# Designing a nanobody against the STAP-2 SH2 domain

The target was the SH2 domain of mouse signal-transducing adaptor protein 2 (STAP-2).

Target sequence: WCFLQVSRLEAQLLLERYPECGNLLLRPGGDGKDSVSVTTRQILNGSPVVKHYKVKRAGSKYVIDVEDPFSCPSLEAVVNYFVTHTKRALVPFLLDE

Starting nanobody, numbered sequentially along the chain: QVQLVESGGGLAQAGGSLRLSCAASGRTRSILQNAWFRQPPGKEREFVAAGGVLIDTTYYADSVKGRFTISRDNAKNTVYLQMNSLKPEDTAVYYCAASRSSLSIPEESFAYWGQGTQVTVSS

Folding the sequences together gives this model.
Amino acid sequence: WCFLQVSRLEAQLLLERYPECGNLLLRPGGDGKDSVSVTTRQILNGSPVVKHYKVKRAGSKYVIDVEDPFSCPSLEAVVNYFVTHTKRALVPFLLDE
Amino acid sequence: QVQLVESGGGLAQAGGSLRLSCAASGRTRSILQNAWFRQPPGKEREFVAAGGVLIDTTYYADSVKGRFTISRDNAKNTVYLQMNSLKPEDTAVYYCAASRSSLSIPEESFAYWGQGTQVTVSS
Repeated sequence: WCFLQVSRLEAQLLLERYPECGNLLLRPGGDGKDSVSVTTRQILNGSPVVKHYKVKRAGSKYVIDVEDPFSCPSLEAVVNYFVTHTKRALVPFLLDE
Repeated sequence: QVQLVESGGGLAQAGGSLRLSCAASGRTRSILQNAWFRQPPGKEREFVAAGGVLIDTTYYADSVKGRFTISRDNAKNTVYLQMNSLKPEDTAVYYCAASRSSLSIPEESFAYWGQGTQVTVSS
């Protein structure tokens, strides 16, 4: 499962070091709360592009903090949002496989 | 899925040095943090040192700061504890530990443990 207990910089280093394992992972947010962040990495025009997205808790829901916010019932649904909205260009990062 | 084996323990005199090794095998890519703990005779196990795998961030107990150094050889999947200026108070069983989390130091956050190696420092 692609939720790793790593910092923002470590998430970027993992995706860079093990590109064969996937390019989408979840991690704790940096604010010390139950917030979640999404880190992605893609090669676009020969250059790596790393992006970080905040996921806010709203009661029992998770809200993806993008221009058009999207509410998810679970972290699995957050992962599915990024997979489907990138037409599967993003693949969950699985280090133990 | 991860096995840790310590070595390098033994007898030293005060002021001397020892280098402990911790060889990791199995699914070692899942290890994001390594640590050393020790259990002095008749006392609870206590933290000694920790180091991150992806970023060279190290932490030391105040009692060993400046004397002990944690390091890693990624090619050998081996973590070291260089112990200099040894004191009789350093006598303990030393344990190597590993975690899938880079964000925590508490003993309970470490999923993998070695069997321990005895270090004895005489006056």

All structures and binding outcomes here came from computation, and none was measured.

## Around the target's Glu10 and Gln5

Against the target, the Gly52Arg variant was predicted to perform far better than the starting design. Gly52, in the binder's CDR2, had made no lasting contact, whereas arginine formed a salt bridge with Glu10 on a target helix. A long, positively charged side chain probably suited this spot because it could reach an acid that glycine could not. This variant became the incumbent, the design to beat.

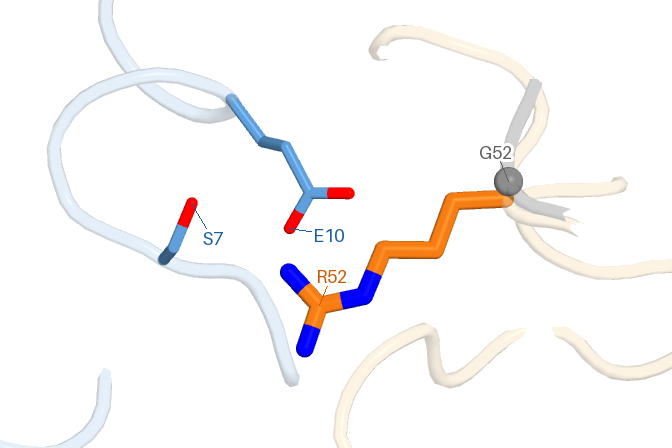
Gly52Arg near the target's Ser7 and Glu10, with the old side chain in gray, the new one in orange and target residues in blue. Each close-up shows one of several predicted models, with close polar atoms joined by dashes; some don't hold up in repeat predictions, and the text doesn't count them.

Versus the incumbent, Ile55Val+Ser101Gly was modelled as the weaker binder and was dropped. In CDR2, valine still rested against the target's Leu9 and Glu10, but in CDR3, glycine only grazed the target's Gln5, where serine had packed. The binder's Ser102 also lost its backbone-to-backbone hydrogen bond with Gln5 and its hydrogen bond to Glu10, and Leu103 left the target's Ser7. Glycine's flexibility may have loosened CDR3, though the two edits were not separated.

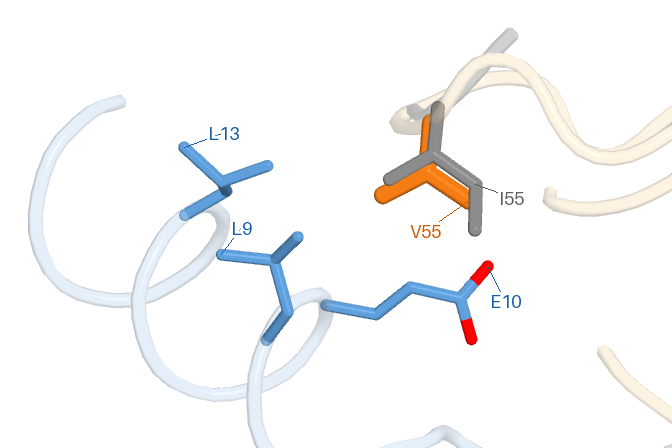
Ile55Val beside the target's Leu9, Glu10 and Leu13.

In this binder, Ser30Ile+Ser101Asn+Ser102Thr boosted predicted binding. In CDR1, Ser30 had only brushed the target's Leu95 and Asp96, while the larger isoleucine packed against Asp96. Asn101 stayed against the target's Gln5. Thr102 kept serine's hydrogen bonds to the Gln5 backbone and to Glu10, and added packing against Glu10, as might be expected from retaining a hydroxyl and gaining a methyl group. The credit could not be divided from this variant alone, and all three edits entered the incumbent.

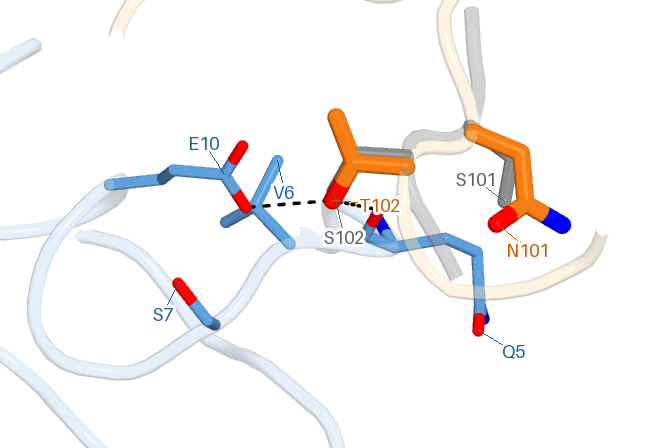
Ser102Thr and Ser101Asn with the target's Gln5, Val6, Ser7 and Glu10.

## Along CDR3 and its neighbours

The complex bearing Ala111Gln was predicted to be about as tight as the incumbent's. Neither alanine nor glutamine at this CDR3 position held any contact with the target, so the added amide apparently had nothing to work with. Alanine stayed.

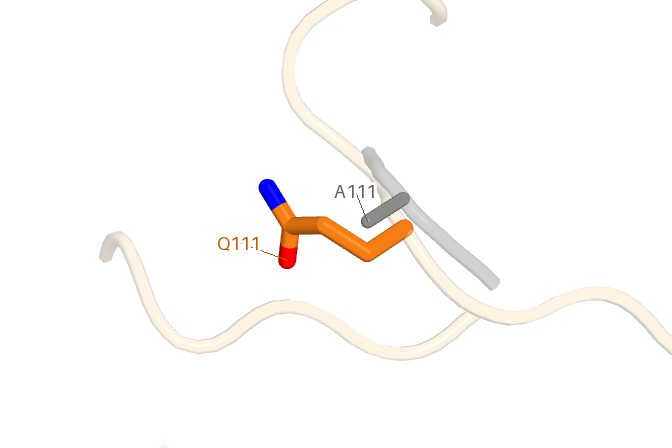
Ala111Gln, with no target residue near enough to be drawn.

For Val53Tyr+Asn101Ala+Thr102Phe, computed binding was far weaker than the incumbent's, and the edits were discarded. The variant could not be placed reliably on the target, leaving its contacts unknown. Val53 in CDR2 had made no steady contact, Asn101 had packed against the target's Gln5, and Thr102 had linked Gln5 and Glu10. Trading that small hydroxyl-bearing side chain for a bulky ring was one plausible cause, but the other edits could have contributed.

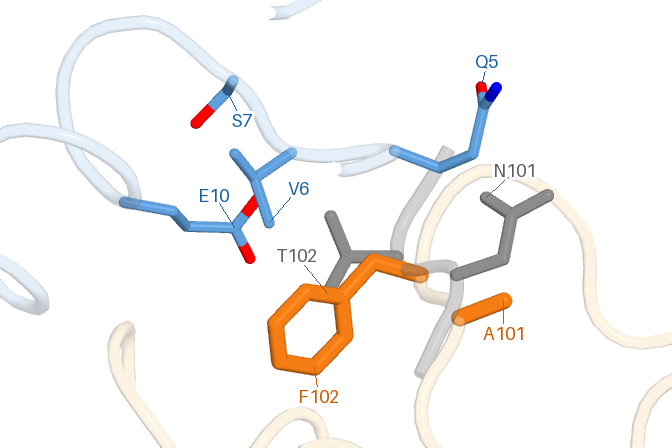
Thr102Phe and Asn101Ala near the target's Gln5, Val6, Ser7 and Glu10.

## The target's Leu14, Leu95 and Asp96

The Leu32Asp variant looked, in the model, like a far worse binder than the incumbent. Leu32 in CDR1 had nestled against the target's Leu14 and Leu95, and with aspartate no dependable binding geometry emerged. Aspartate is short and charged, so it probably gave up that hydrophobic packing while being costly to strip of water between two leucines. Leucine was retained.

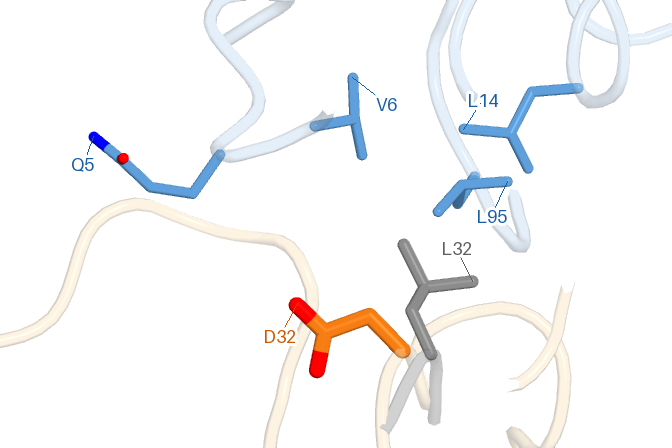
Leu32Asp among the target's Gln5, Val6, Leu14 and Leu95.

Against the target, Arg100Thr was predicted to perform on par with the incumbent. Arg100 in CDR3 had formed a salt bridge with the target's Asp96, while threonine merely skimmed Gln5 and Val6. That bridge seemed to be worth little overall, perhaps because Asp96 lay in a loop and also paired with the binder's Arg27. The edit was not adopted.

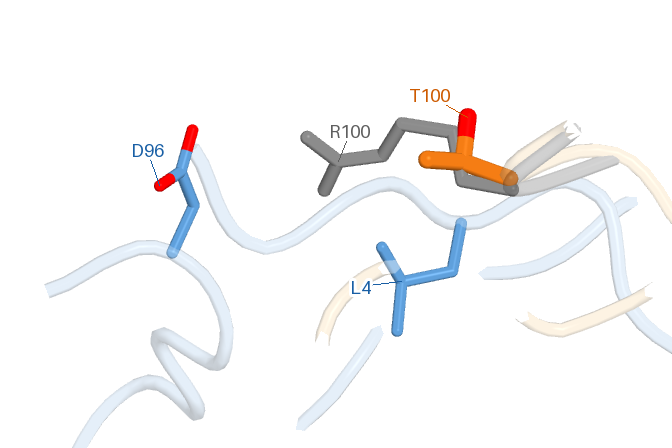
Arg100Thr with the target's Leu4 and Asp96.

Versus the incumbent, Leu32Phe+Arg52Val+Leu103Val was predicted to be much the weaker binder and was set aside. Phe32 kept the contacts with the target's Leu14 and Leu95 and reached Val6 too. However, Val52 could not replace arginine's salt bridge with the target's Glu10. In CDR3, Leu103 had spanned the target's Gln5, Val6, Ser7 and Pro28, whereas the shorter valine held only Val6. Those losses could explain the decline, leaving phenylalanine's own effect unknown.

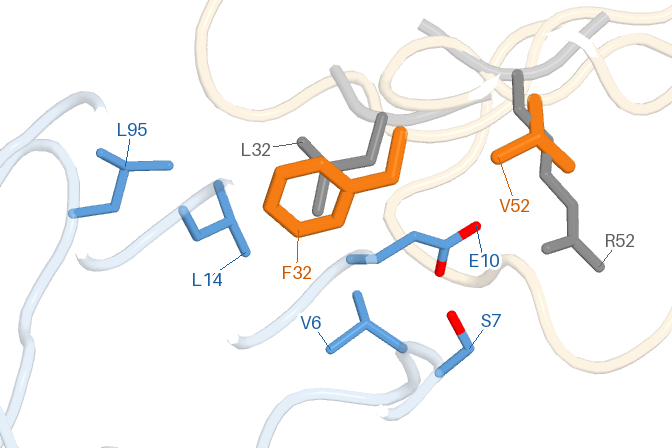
Leu32Phe and Arg52Val with the target's Val6, Ser7, Glu10, Leu14 and Leu95.

In this binder, Leu32Arg+Leu54Arg+Thr102Ile sharply reduced predicted binding and was not kept. No trustworthy arrangement of the complex was found. Leu32 had packed against the target's Leu14 and Leu95, and Leu54 in CDR2 against its Glu10 and Leu14. The arginines would have brought charge to a largely oily patch, while Ile102 lacked threonine's hydroxyl. Any of these changes might have been responsible.

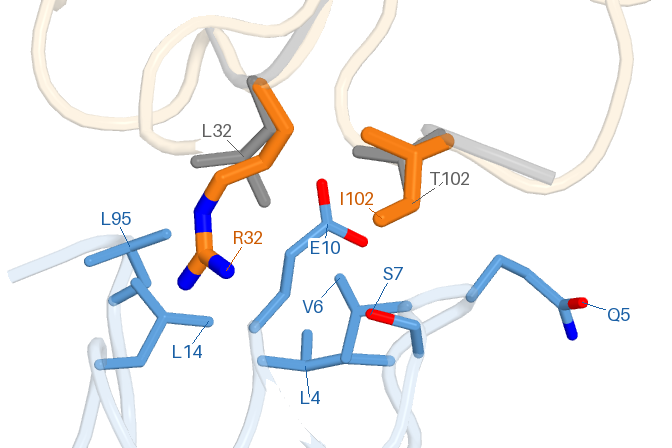
Thr102Ile and Leu32Arg laid onto the earlier design's pose, near the target's Gln5, Val6, Glu10, Leu14 and Leu95.

The complex bearing Arg27Tyr+Thr102Asn was modelled as looser than the incumbent's, so neither edit was carried forward. In CDR1, tyrosine gave up arginine's salt bridge with the target's Asp96 but lay against Asp96 and Glu97. Asn102 lost threonine's hydrogen bonds and made only glancing contact with the target's Gln5. The binder's Asn101 picked up the target's Leu4, while Leu103 came away from Ser7 and Pro28. The disturbed CDR3 was the likelier culprit, suggesting that polarity alone was not enough at position 102.

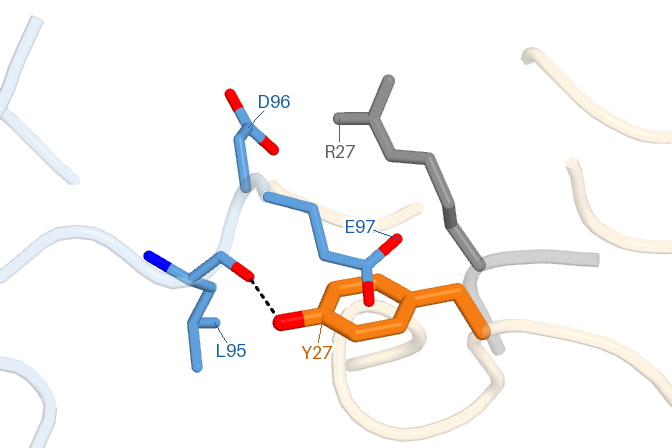
Arg27Tyr beside the target's Leu95, Asp96 and Glu97.

## The helical face and CDR1

For Ile55Phe, computed binding was weaker than the incumbent's, and isoleucine stayed. Phenylalanine preserved the packing against the target's Leu9 and Glu10 and extended it to Leu13, which the binder's Leu54 now touched as well. These contacts did not explain the decline. The rigid ring may have fitted the helix less comfortably despite covering more of it.

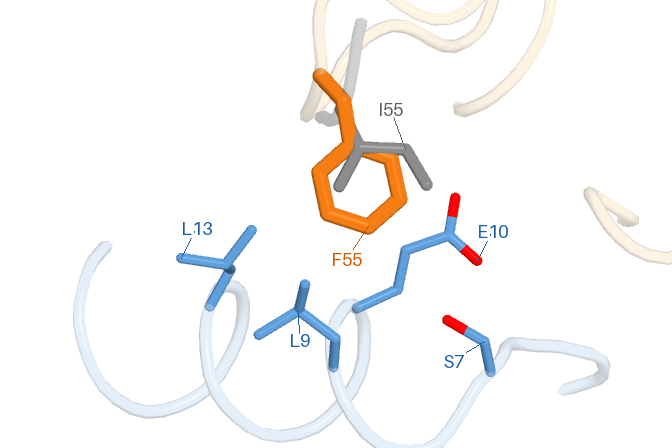
Ile55Phe with the target's Ser7, Leu9, Glu10 and Leu13.

The Arg29Asn+Asn101Thr variant looked like a worse binder than the incumbent in the prediction and was dropped. Arg29 in CDR1 had lain along the target's Tyr18 and Leu95 and formed a salt bridge with Glu20, but the shorter, neutral asparagine kept only Tyr18. Thr101 still packed against the target's Gln5 and gained a hydrogen bond to its backbone, while the binder's Leu103 lost Ser7. Arginine's missing reach or a shift in CDR3 could have outweighed the new bond.

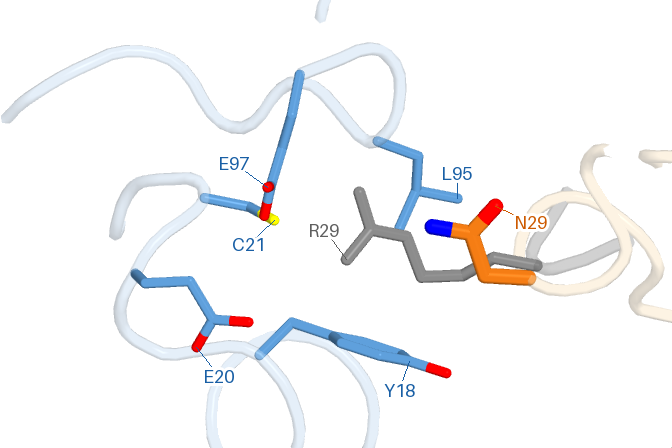
Arg29Asn near the target's Tyr18, Glu20, Cys21, Leu95 and Glu97.

Against the target, Ile30Ser+Ile55Phe was predicted to perform far worse than the incumbent and was rejected. Phe55 and its neighbour Leu54 again reached the target's Leu13, while Ser30 only brushed Leu95 and Asp96, losing isoleucine's packing against Asp96. Since Ile55Phe alone had cost less, the comparison suggested that isoleucine's bulk at position 30 was useful in its own right.

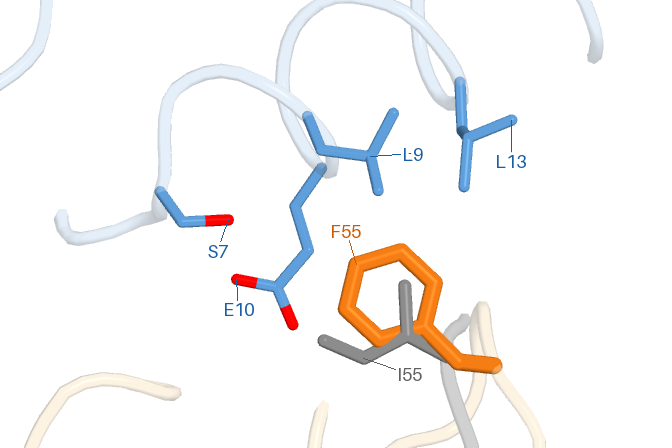
The Ile55Phe edit of this pair, beside the target's Ser7, Leu9, Glu10 and Leu13.

Versus the incumbent, Leu54Asn+Thr102His was computed to be a far weaker binder and went no further. Its position on the target was too uncertain for contacts to be read. Asparagine put a polar amide where leucine had covered the target's Glu10 and Leu14, and histidine put a ring where threonine had fitted by Gln5 and Glu10. Either could have upset the interface.

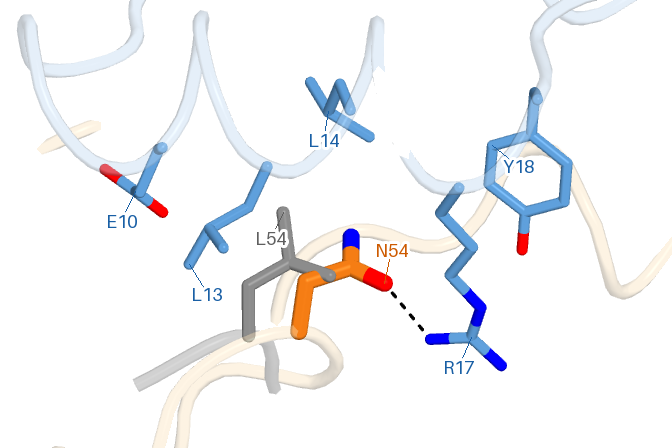
Leu54Asn with the target's Glu10, Leu13, Leu14, Arg17 and Tyr18.

## The loops at either end of the target

In this binder, Leu32Phe+Thr102Ile+Leu103Arg greatly reduced predicted binding, leaving the incumbent in place. Phe32 again added the target's Val6 to Leu14 and Leu95. Ile102 kept the backbone-to-backbone hydrogen bond with the target's Gln5 and packed against Val6, but lost threonine's other hydrogen bonds, to Gln5 and Glu10. Of leucine's partners on the target, Arg103 retained only Pro28. The weakened CDR3 grip offered a plausible explanation, though no edit was isolated.

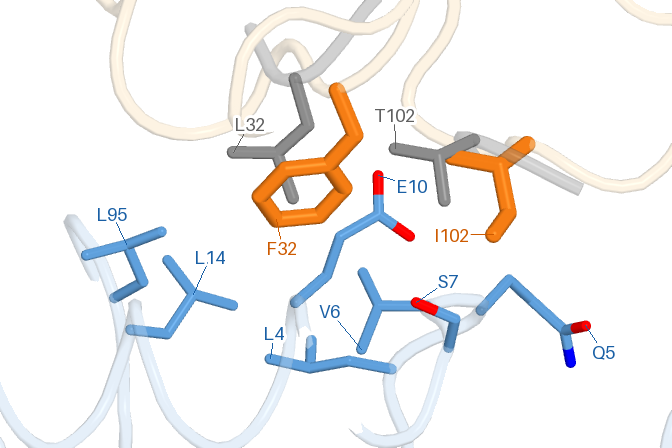
Thr102Ile and Leu32Phe near the target's Gln5, Val6, Glu10, Leu14 and Leu95.

The complex bearing Arg27Tyr+Arg100Thr was predicted to be tighter than the incumbent's, and both edits were adopted. Both arginines' salt bridges to the target's Asp96 disappeared. Tyr27 instead packed against Asp96 and Glu97 and hydrogen-bonded to the backbone of Leu95. Thr100 only lightly touched the target, and the binder's Leu54 gained contact with the target's Leu13. Arg100Thr alone had been neutral, so the gain seemed to need the change at position 27, perhaps in combination with the smaller residue at 100.

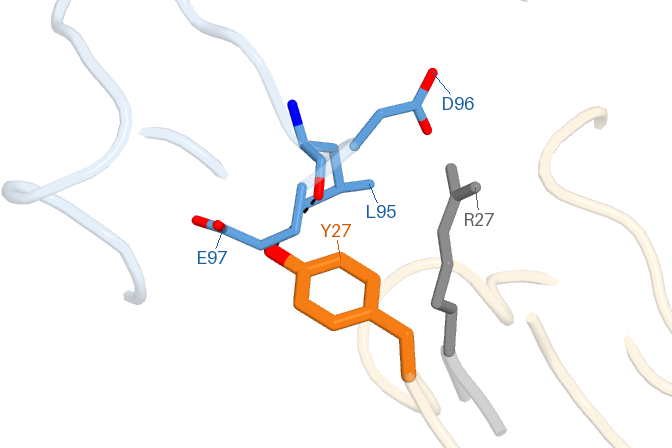
Arg27Tyr against the target's Leu95, Asp96 and Glu97.

For Tyr27Ile, computed binding was on par with that of the new incumbent, which kept its tyrosine. Isoleucine held none of tyrosine's contacts with the target's Leu95, Asp96 and Glu97. The binder's Ile30 gained packing against Asp96, while Arg29 lost its salt bridge with the target's Glu20. The contacts did not readily explain the tie. It suggested that the previous gain owed less to tyrosine's particular contacts than to replacing arginine.

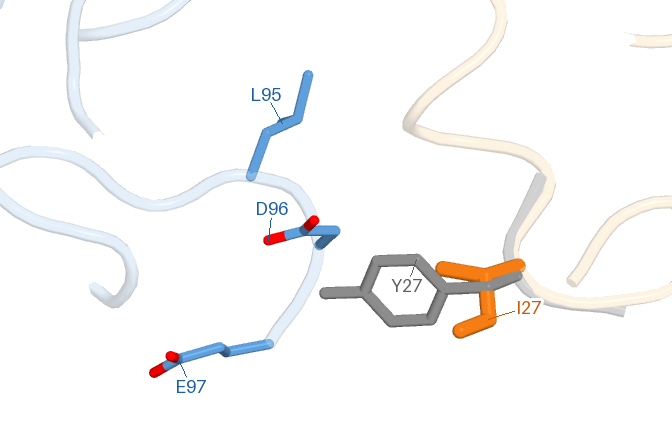
Tyr27Ile near the target's Leu95, Asp96 and Glu97.

The Arg52Ile+Thr102Met variant looked, by prediction, like a far worse binder than the incumbent and was discarded. No convincing bound arrangement emerged. Arg52 had supplied a salt bridge to the target's Glu10, and Thr102 had hydrogen-bonded to Glu10 and Gln5. Two nonpolar replacements probably left that acid poorly partnered, although their separate costs were unknown.

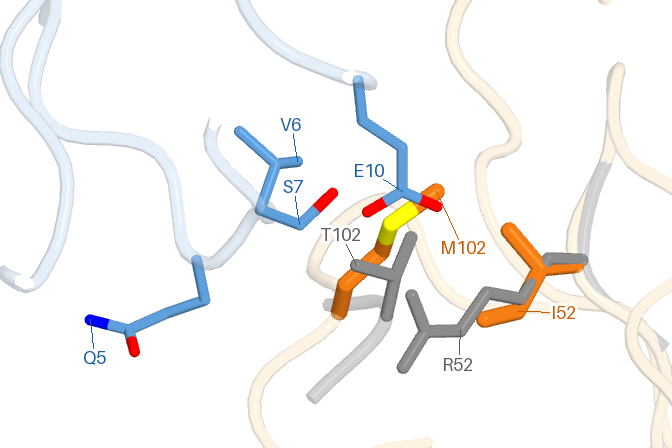
Thr102Met and Arg52Ile laid onto the earlier design's pose, with the target's Gln5, Val6, Ser7 and Glu10.

## The whole interface

The best design overall carried Arg27Tyr+Ser30Ile+Gly52Arg+Arg100Thr+Ser101Asn+Ser102Thr. It was predicted to bind far better than the starting nanobody, with a confidently modelled interface.

Final sequence: QVQLVESGGGLAQAGGSLRLSCAASGYTRIILQNAWFRQPPGKEREFVAAGRVLIDTTYYADSVKGRFTISRDNAKNTVYLQMNSLKPEDTAVYYCAASTNTLSIPEESFAYWGQGTQVTVSS

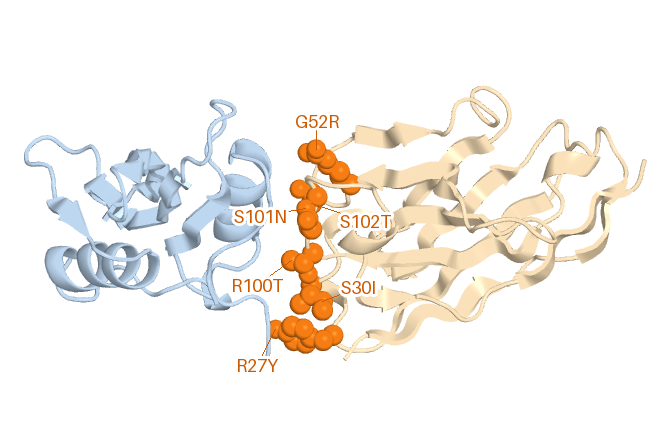
The final complex, with the target in pale blue, the binder in pale orange and side chains that differ from the start as orange spheres.

## What this target wants

Above all, the predictions favored partners for the target's Glu10: arginine at binder position 52 for a salt bridge, and a small hydroxyl-bearing residue at 102 that also bonded to the Gln5 backbone. Every variant that replaced Thr102 fared worse, though each carried other edits. Beside it, Asn101 packed against the target's Gln5, and Leu103 spanned Gln5, Val6, Ser7 and Pro28.

They also favored aliphatic side chains over the target's leucines: the binder's Ile30 on Leu95, Leu32 on Leu14, Leu54 on Leu13 and Leu14, and Ile55 on Leu9. The binder's Arg29 reached along the target's Tyr18 and Leu95, though its bridge to Glu20 appeared dispensable. So did salt bridges to Asp96, since tyrosine or isoleucine at 27 served well alongside Thr100.

The clearest edits to avoid were aspartate at 32 and phenylalanine at 55, each predicted to weaken binding on its own. Evidence from combined edits also argued against serine at 30, polar residues at 54, glycine at 101, and valine or arginine at 103.